Client: A methionine lies exposed on a strand of my target, a gamma carbonic anhydrase family protein, with histidines nearby. What suits such a site?

Target: MSREVFSLSPEADDSCYVAKDSTIIGDVELKEGVSIWPQAVLRGDQNSILVGKGSNIQDLVMIHVDHENKTVIGEDVTIGHGAVIHGCEIGDRTIIGMNASVLSGAKVGKGCIVGANALVPPGKEIPDHSMAVGVPADIVKESDEGLMEKAKENAQHYHELRDEHKAGKYERY

Starting binder: SGLKFKSEEDKKLYKAAKARLRQLQKKQRTIARVLRKIALYMFKAGDNSDEVLKVAEDFKAMMREAEQQVKEVKALIEELEQ

Structure prediction before any mutation:
Amino acid sequence: MSREVFSLSPEADDSCYVAKDSTIIGDVELKEGVSIWPQAVLRGDQNSILVGKGSNIQDLVMIHVDHENKTVIGEDVTIGHGAVIHGCEIGDRTIIGMNASVLSGAKVGKGCIVGANALVPPGKEIPDHSMAVGVPADIVKESDEGLMEKAKENAQHYHELRDEHKAGKYERY
Amino acid sequence: SGLKFKSEEDKKLYKAAKARLRQLQKKQRTIARVLRKIALYMFKAGDNSDEVLKVAEDFKAMMREAEQQVKEVKALIEELEQ
Repeated sequence: MSREVFSLSPEADDSCYVAKDSTIIGDVELKEGVSIWPQAVLRGDQNSILVGKGSNIQDLVMIHVDHENKTVIGEDVTIGHGAVIHGCEIGDRTIIGMNASVLSGAKVGKGCIVGANALVPPGKEIPDHSMAVGVPADIVKESDEGLMEKAKENAQHYHELRDEHKAGKYERY
Repeated sequence: SGLKFKSEEDKKLYKAAKARLRQLQKKQRTIARVLRKIALYMFKAGDNSDEVLKVAEDFKAMMREAEQQVKEVKALIEELEQ
């Protein structure tokens, strides 16, 4: 049995920003330009976590998995402060609002906005270009291409902020 | 605080333990918030499916793990404060 079969260590592209007080454990892959903000926790110990190009995982976010459900986050996704992402798929250029919870087996499409503090139940599917809010999350806008544009703008903002933090613009105490 | 430590290494360990405790407590608050939202969802939707209960149990297990780690860190802090 090869040693690689039993070695589950995080991999982050050199272009990533990873806050020193974040916690990243196990089978976690961070693609180009990903940013991980203070005190985020990504624990890929029962399954894998993939964070797509340019996505930002904001302060205090918790990402976990279970034996049956990996977590896949697409490109240029925003995971807002304190959100919980558990064993689910999140499409490209989507915003997960702060303190929202997306639970195992859920599939959030591309170009979506999940409202702050919302809960997307296990197995729920949110179609592309939708806004969903509440507990449980209910779809309140559909087929709204403007949501993706908002997500793109937010991701770009975080790309700039990522670069500033990588360059040492902000002193840490 | 006006604590005195036996060594510079003990002082560094104490600071790290205090920071770790705060981090664990933030984790506990996040888990508690999620569990409350799951409970609210189960009530509002009438959903007591195995899928929901399994997710809730995973978070409960994470809370138990965090509680044990808090207990261990508090014990270390107490020892260093002697």

Consultant: The binder meets it with two helices, residues from both resting on that methionine, target M62. Nothing here is measured: structures and binding effects are all a model's predictions. Each step mutates the binder and is compared with the reference, the best design so far.

Client: What does Q23N/Y41F/V52Q do?

Consultant: Predicted affinity is much lower, with no reliable pose. On helix 1, Q23 only grazes target D21, while Y41 lies against target L119, P121 and P136. On helix 2, V52 meets target P122. Losing a hydroxyl or adding polarity could disturb this nonpolar patch, but the effects are inseparable.

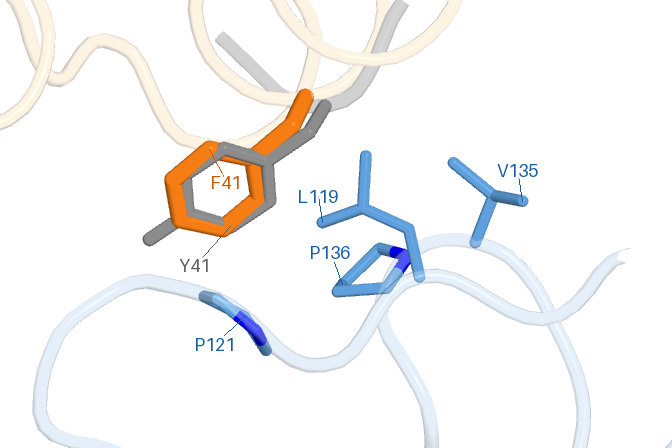
Y41F by target L119, P121, V135 and P136, with the old side chain gray, the new orange and the target blue. Only one of the repeated predictions is pictured each time, with dashes for its possible hydrogen bonds; the text goes by what most predictions agree on, which may be fewer bonds.

Client: And M62L, on binder helix 2?

Consultant: It lowers predicted affinity. The binder's methionine packs against target M62, whereas leucine only brushes that residue and target R43. The shorter, branched chain may reach less well.

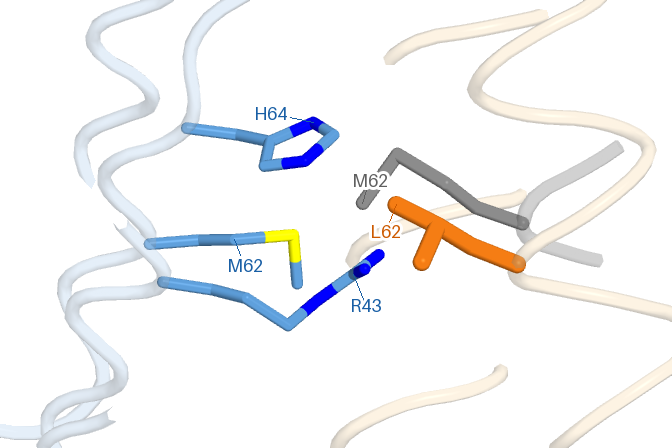
M62L beside target R43, M62 and H64.

Client: How about R33K/K37E/F59H?

Consultant: Predicted affinity falls steeply, and no dependable pose emerges. R33 only skims target N99 and N117, but K37 hydrogen-bonds to target S101 and the N99 backbone, and F59 covers target V84 and H86. Charge reversal or a more polar ring could each be costly.

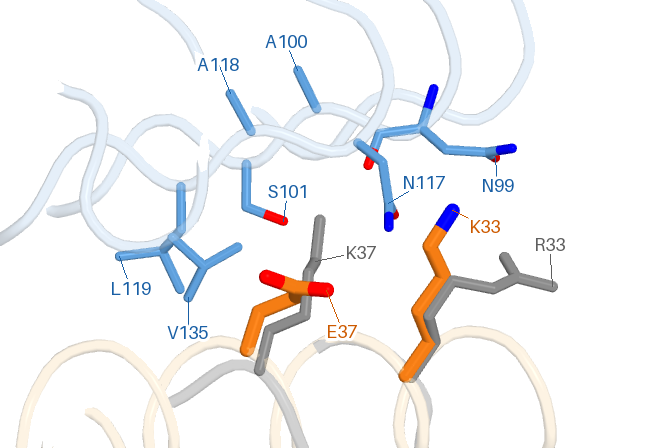
K37E and R33K overlaid on the reference pose, near target N99, S101 and N117.

Client: What about G2N?

Consultant: Predicted affinity is essentially unchanged. Neither residue in this binder loop keeps contact with the target.

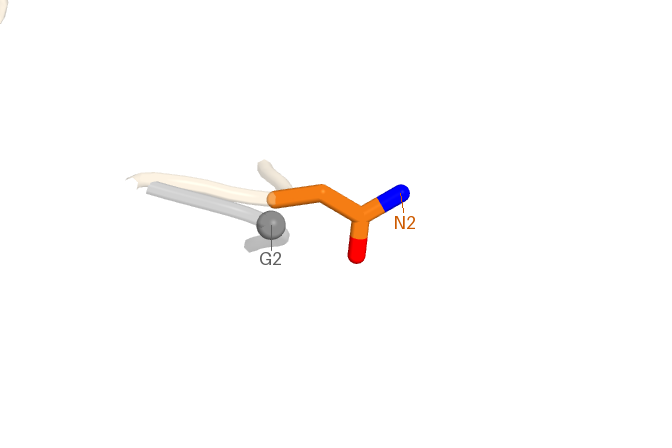
G2N, with the old binder overlaid on the new pose and no target residue nearby.

Client: Q23N/Y41R/E51L?

Consultant: Much lower predicted affinity, and the placement is uncertain. Q23 and E51 have only glancing contacts, so I suspect the charged arginine replacing Y41's ring on the target's leucine and prolines, though it is not isolated.

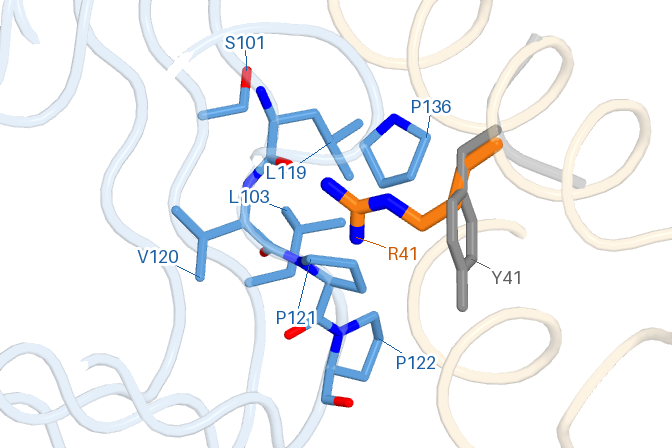
Y41R overlaid on the reference pose, near target L119, P121 and P136.

Client: What happens with V55T?

Consultant: Predicted affinity drops sharply. Both side chains on helix 2 touch target L103, so the contacts alone don't explain it. Threonine swaps a methyl for a hydroxyl, which probably pays to shed water against a leucine.

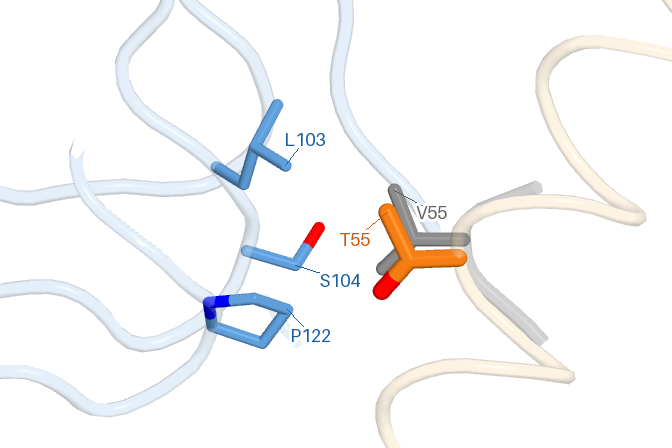
V55T beside target L103, S104 and P122.

Client: And A19S/K37A/A45M, all on helix 1?

Consultant: Predicted affinity is higher, and this becomes the reference. Position 19 stays clear of the target. A37 gives up lysine's hydrogen bonds and its contact with target V135, settling against target L119. M45 reaches target P136, which alanine did not. Added nonpolar contact plausibly helps, but no mutation earns the credit alone.

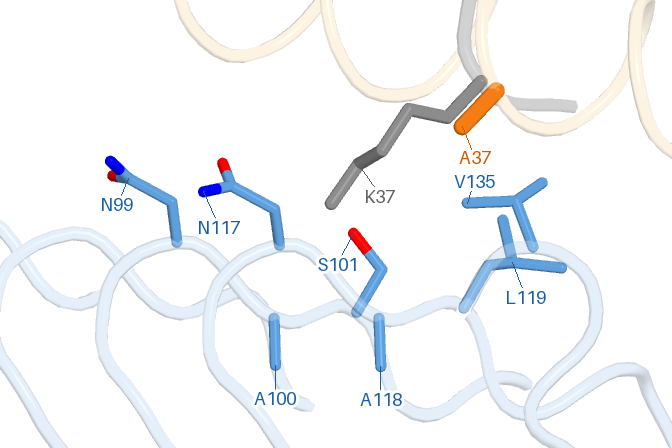
K37A near target N99, S101, L119 and V135.

Client: What of K26I/L40R/F59Y?

Consultant: Predicted affinity is far lower. I26 packs against target L60, which lysine only grazes in this reference. However, R40 loses most of leucine's contact with target V135, and Y59 keeps target V84 and H86 but loses L103. Polar groups on these nonpolar surfaces may outweigh any gain.

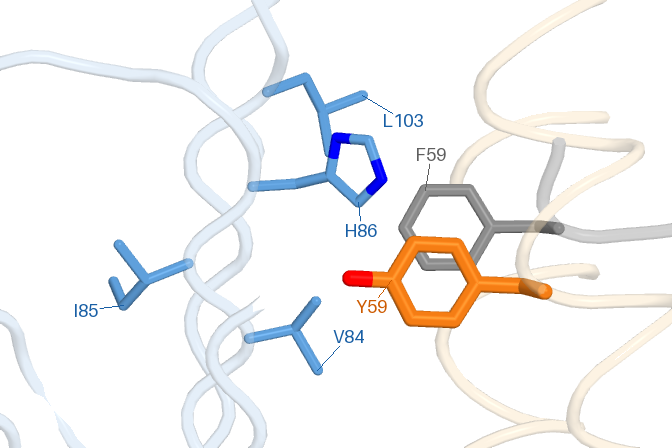
F59Y beside target V84, H86 and L103.

Client: K27Q by itself?

Consultant: That raises predicted affinity. K27, on helix 1, sits near the likewise positive target R43. Neutral glutamine presumably relieves the repulsion; it also rests on target M62, as binder I31 now does. The reference takes on K27Q.

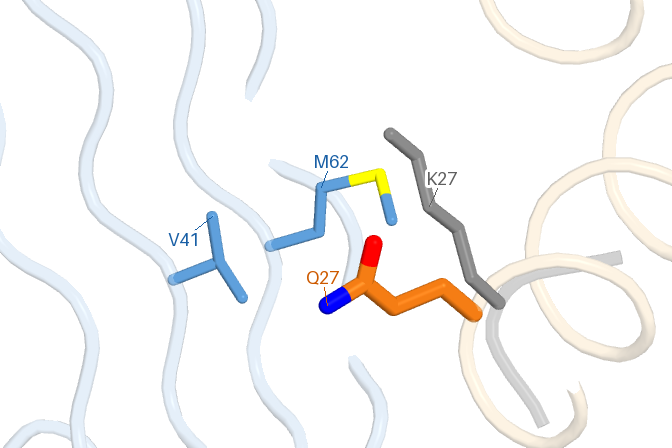
K27Q beside target V41 and M62.

Client: E57Q?

Consultant: Predicted affinity holds about level. Neither side chain engages the target from helix 2, and binder E51 slips off target P122 at no evident cost. The reference stays.

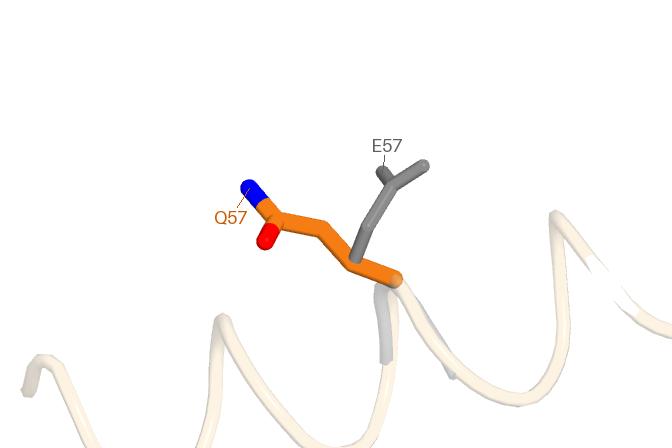
E57Q, with no target residue close enough to draw.

Client: What does M62L do in this reference?

Consultant: Predicted affinity is about the same, so it is not kept. Leucine again gives up the packing on target M62, only brushing target R43 and H64. This time binder E65 forms a salt bridge with target R43, which may compensate. A mutation's cost can depend on its surroundings.

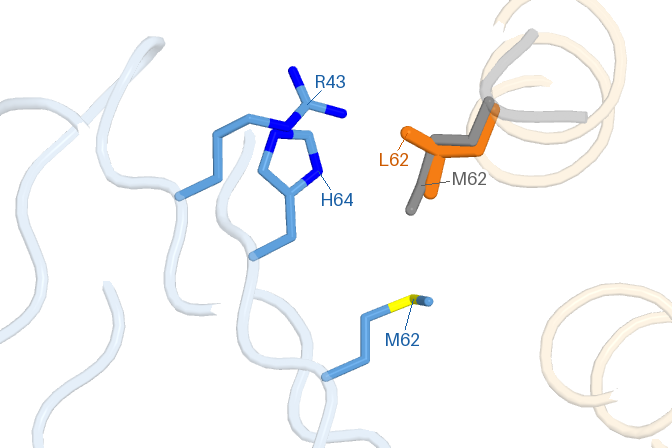
M62L near target R43, M62 and H64.

Client: And K26Q/V34A/K44Q?

Consultant: Predicted affinity goes down. Q26 trades lysine's hydrogen bond to target Q39 for contact with target L60. A34 still touches target V84, with less bulk, and Q44 keeps the hydrogen bond to the target V135 backbone. Binder F59 also leaves target L103. The lost bond or thinner packing could be responsible.

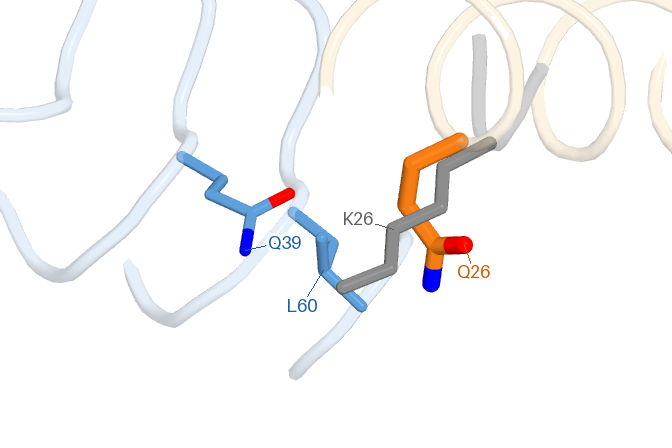
K26Q beside target Q39 and L60.

Client: How does V34L/A37V/D58K fare?

Consultant: Its predicted affinity is much lower, without a trustworthy pose. V34 already meets target V84, and A37 lies just off target L119 and V135, so larger residues might crowd helix 1. D58 rests on target H86 near the negative D66. Lysine looks attractive there, but any benefit is hidden in this combination.

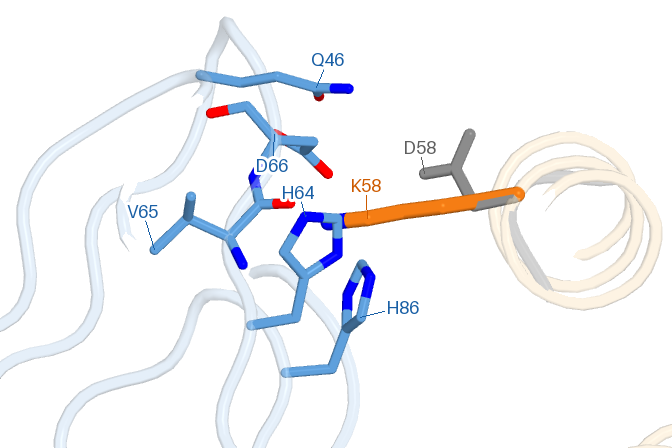
D58K overlaid on the reference pose, near target H64, D66 and H86.

Client: Y41W/D58Y/F59Y?

Consultant: Again predicted affinity is far lower, and the binder cannot be placed with confidence. Every replacement is bulkier: at 41 over the target's prolines, and at 58 and 59 beside target H86. Crowding is plausible, but there are no new contacts to confirm it.

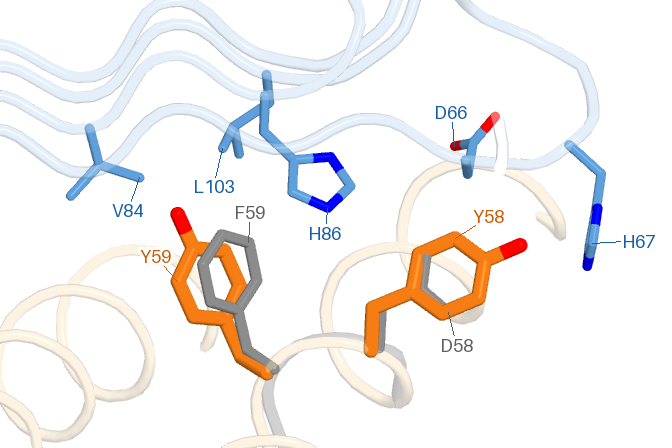
F59Y and D58Y overlaid on the reference pose, near target D66, V84, H86 and L103.

Client: What about D50E?

Consultant: No real change in predicted affinity, or in the reference. Both acids on helix 2 make no lasting target contact.

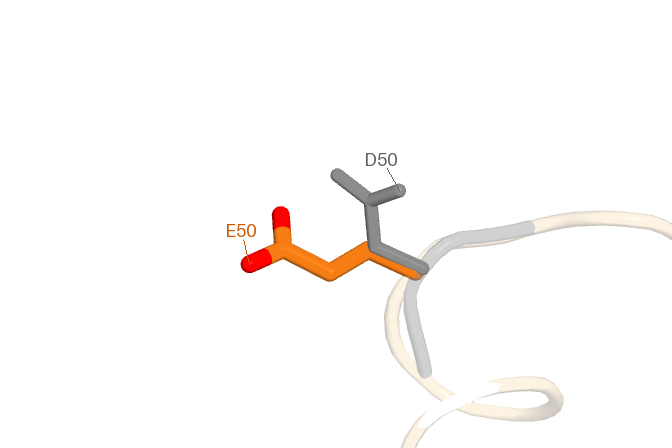
D50E, with no target residue within drawing range.

Client: Q27A/V55I/F59M?

Consultant: Predicted affinity is sharply lower. A27 loses target M62. I55 keeps target L103 but exchanges P122 for H86 and S104. M59 only skims target M62 and V84, where phenylalanine covers V84, H86 and L103. Binder K26 and I38 lose contacts too, while Q23 and D58 gain hydrogen bonds, suggesting a shifted fit with poorer packing.

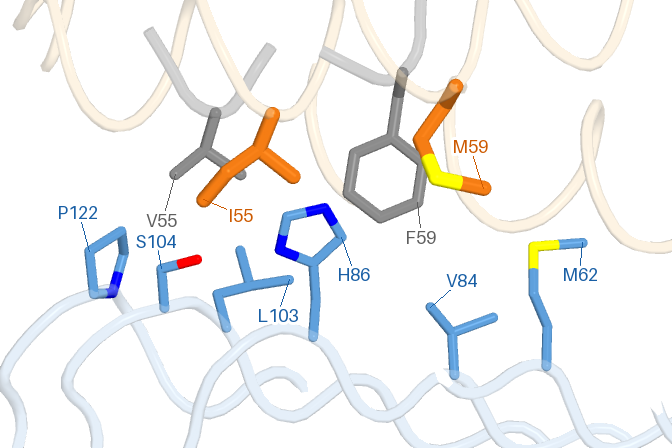
V55I and F59M among target M62, V84, H86, L103, S104 and P122.

Client: And R33V?

Consultant: It brings a large fall in predicted affinity. In this reference, R33 reaches from helix 1 to lie along target N99, hydrogen-bonding to it and to the target G82 backbone. Valine is short, has no side-chain donor and keeps no contact, which probably explains the fall. Binder Q27 and E51 also lose their packing.

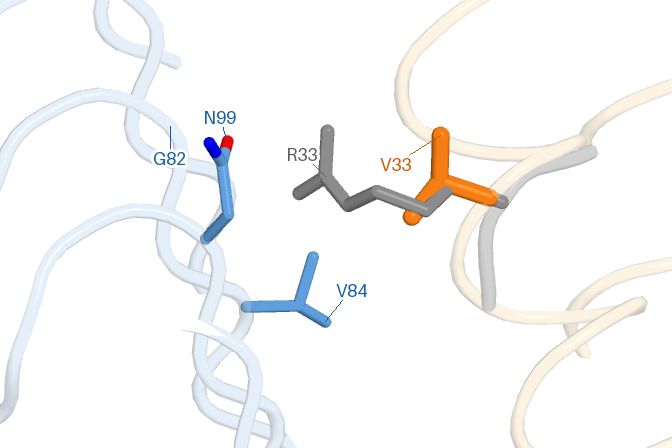
R33V beside target G82, V84 and N99.

Client: Which design comes out best overall?

Consultant: The one carrying A19S/K27Q/K37A/A45M. Its predicted affinity is much higher than the starting binder's, and its interface is modelled confidently.

Final binder: SGLKFKSEEDKKLYKAAKSRLRQLQKQQRTIARVLRAIALYMFKMGDNSDEVLKVAEDFKAMMREAEQQVKEVKALIEELEQ

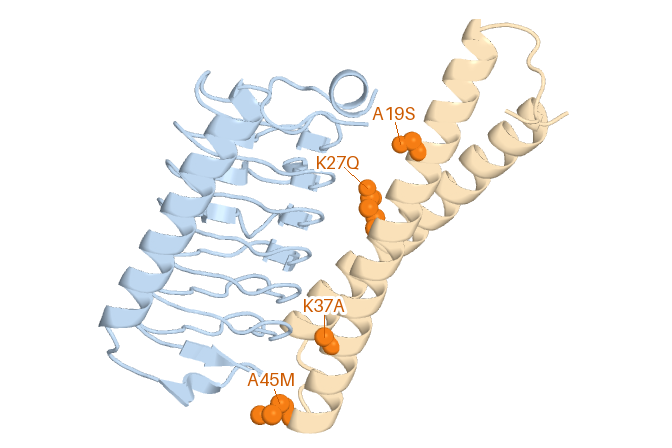
The final complex, target pale blue and binder pale orange, with mutated side chains as orange spheres.

Client: So what does this target want from a binder?

Consultant: The predictions favor close nonpolar packing bordered by hydrogen bonds. Binder V34, I38, V55 and F59 cover target V84, H86 and L103. L40, Y41 and M45 cover the target's L119, P121, V135 and P136 patch, and Q27, T30, I31 and binder M62 surround the target's methionine.

The clearest single-mutation evidence favors arginine at 33 for target G82 and N99, a nonpolar side chain at 55, and neutral glutamine at 27 near target R43. Combined mutations more tentatively support a small residue at 37, tyrosine at 41, methionine at 45, phenylalanine at 59 and lysine at 26 for target Q39. Binder positions 2, 50 and 57 tolerate the substitutions tried.

Avoid positive charge at 27, a hydroxyl at 55 and a short nonpolar residue at 33, and be wary of adding charge or bulk where the helices already fit closely.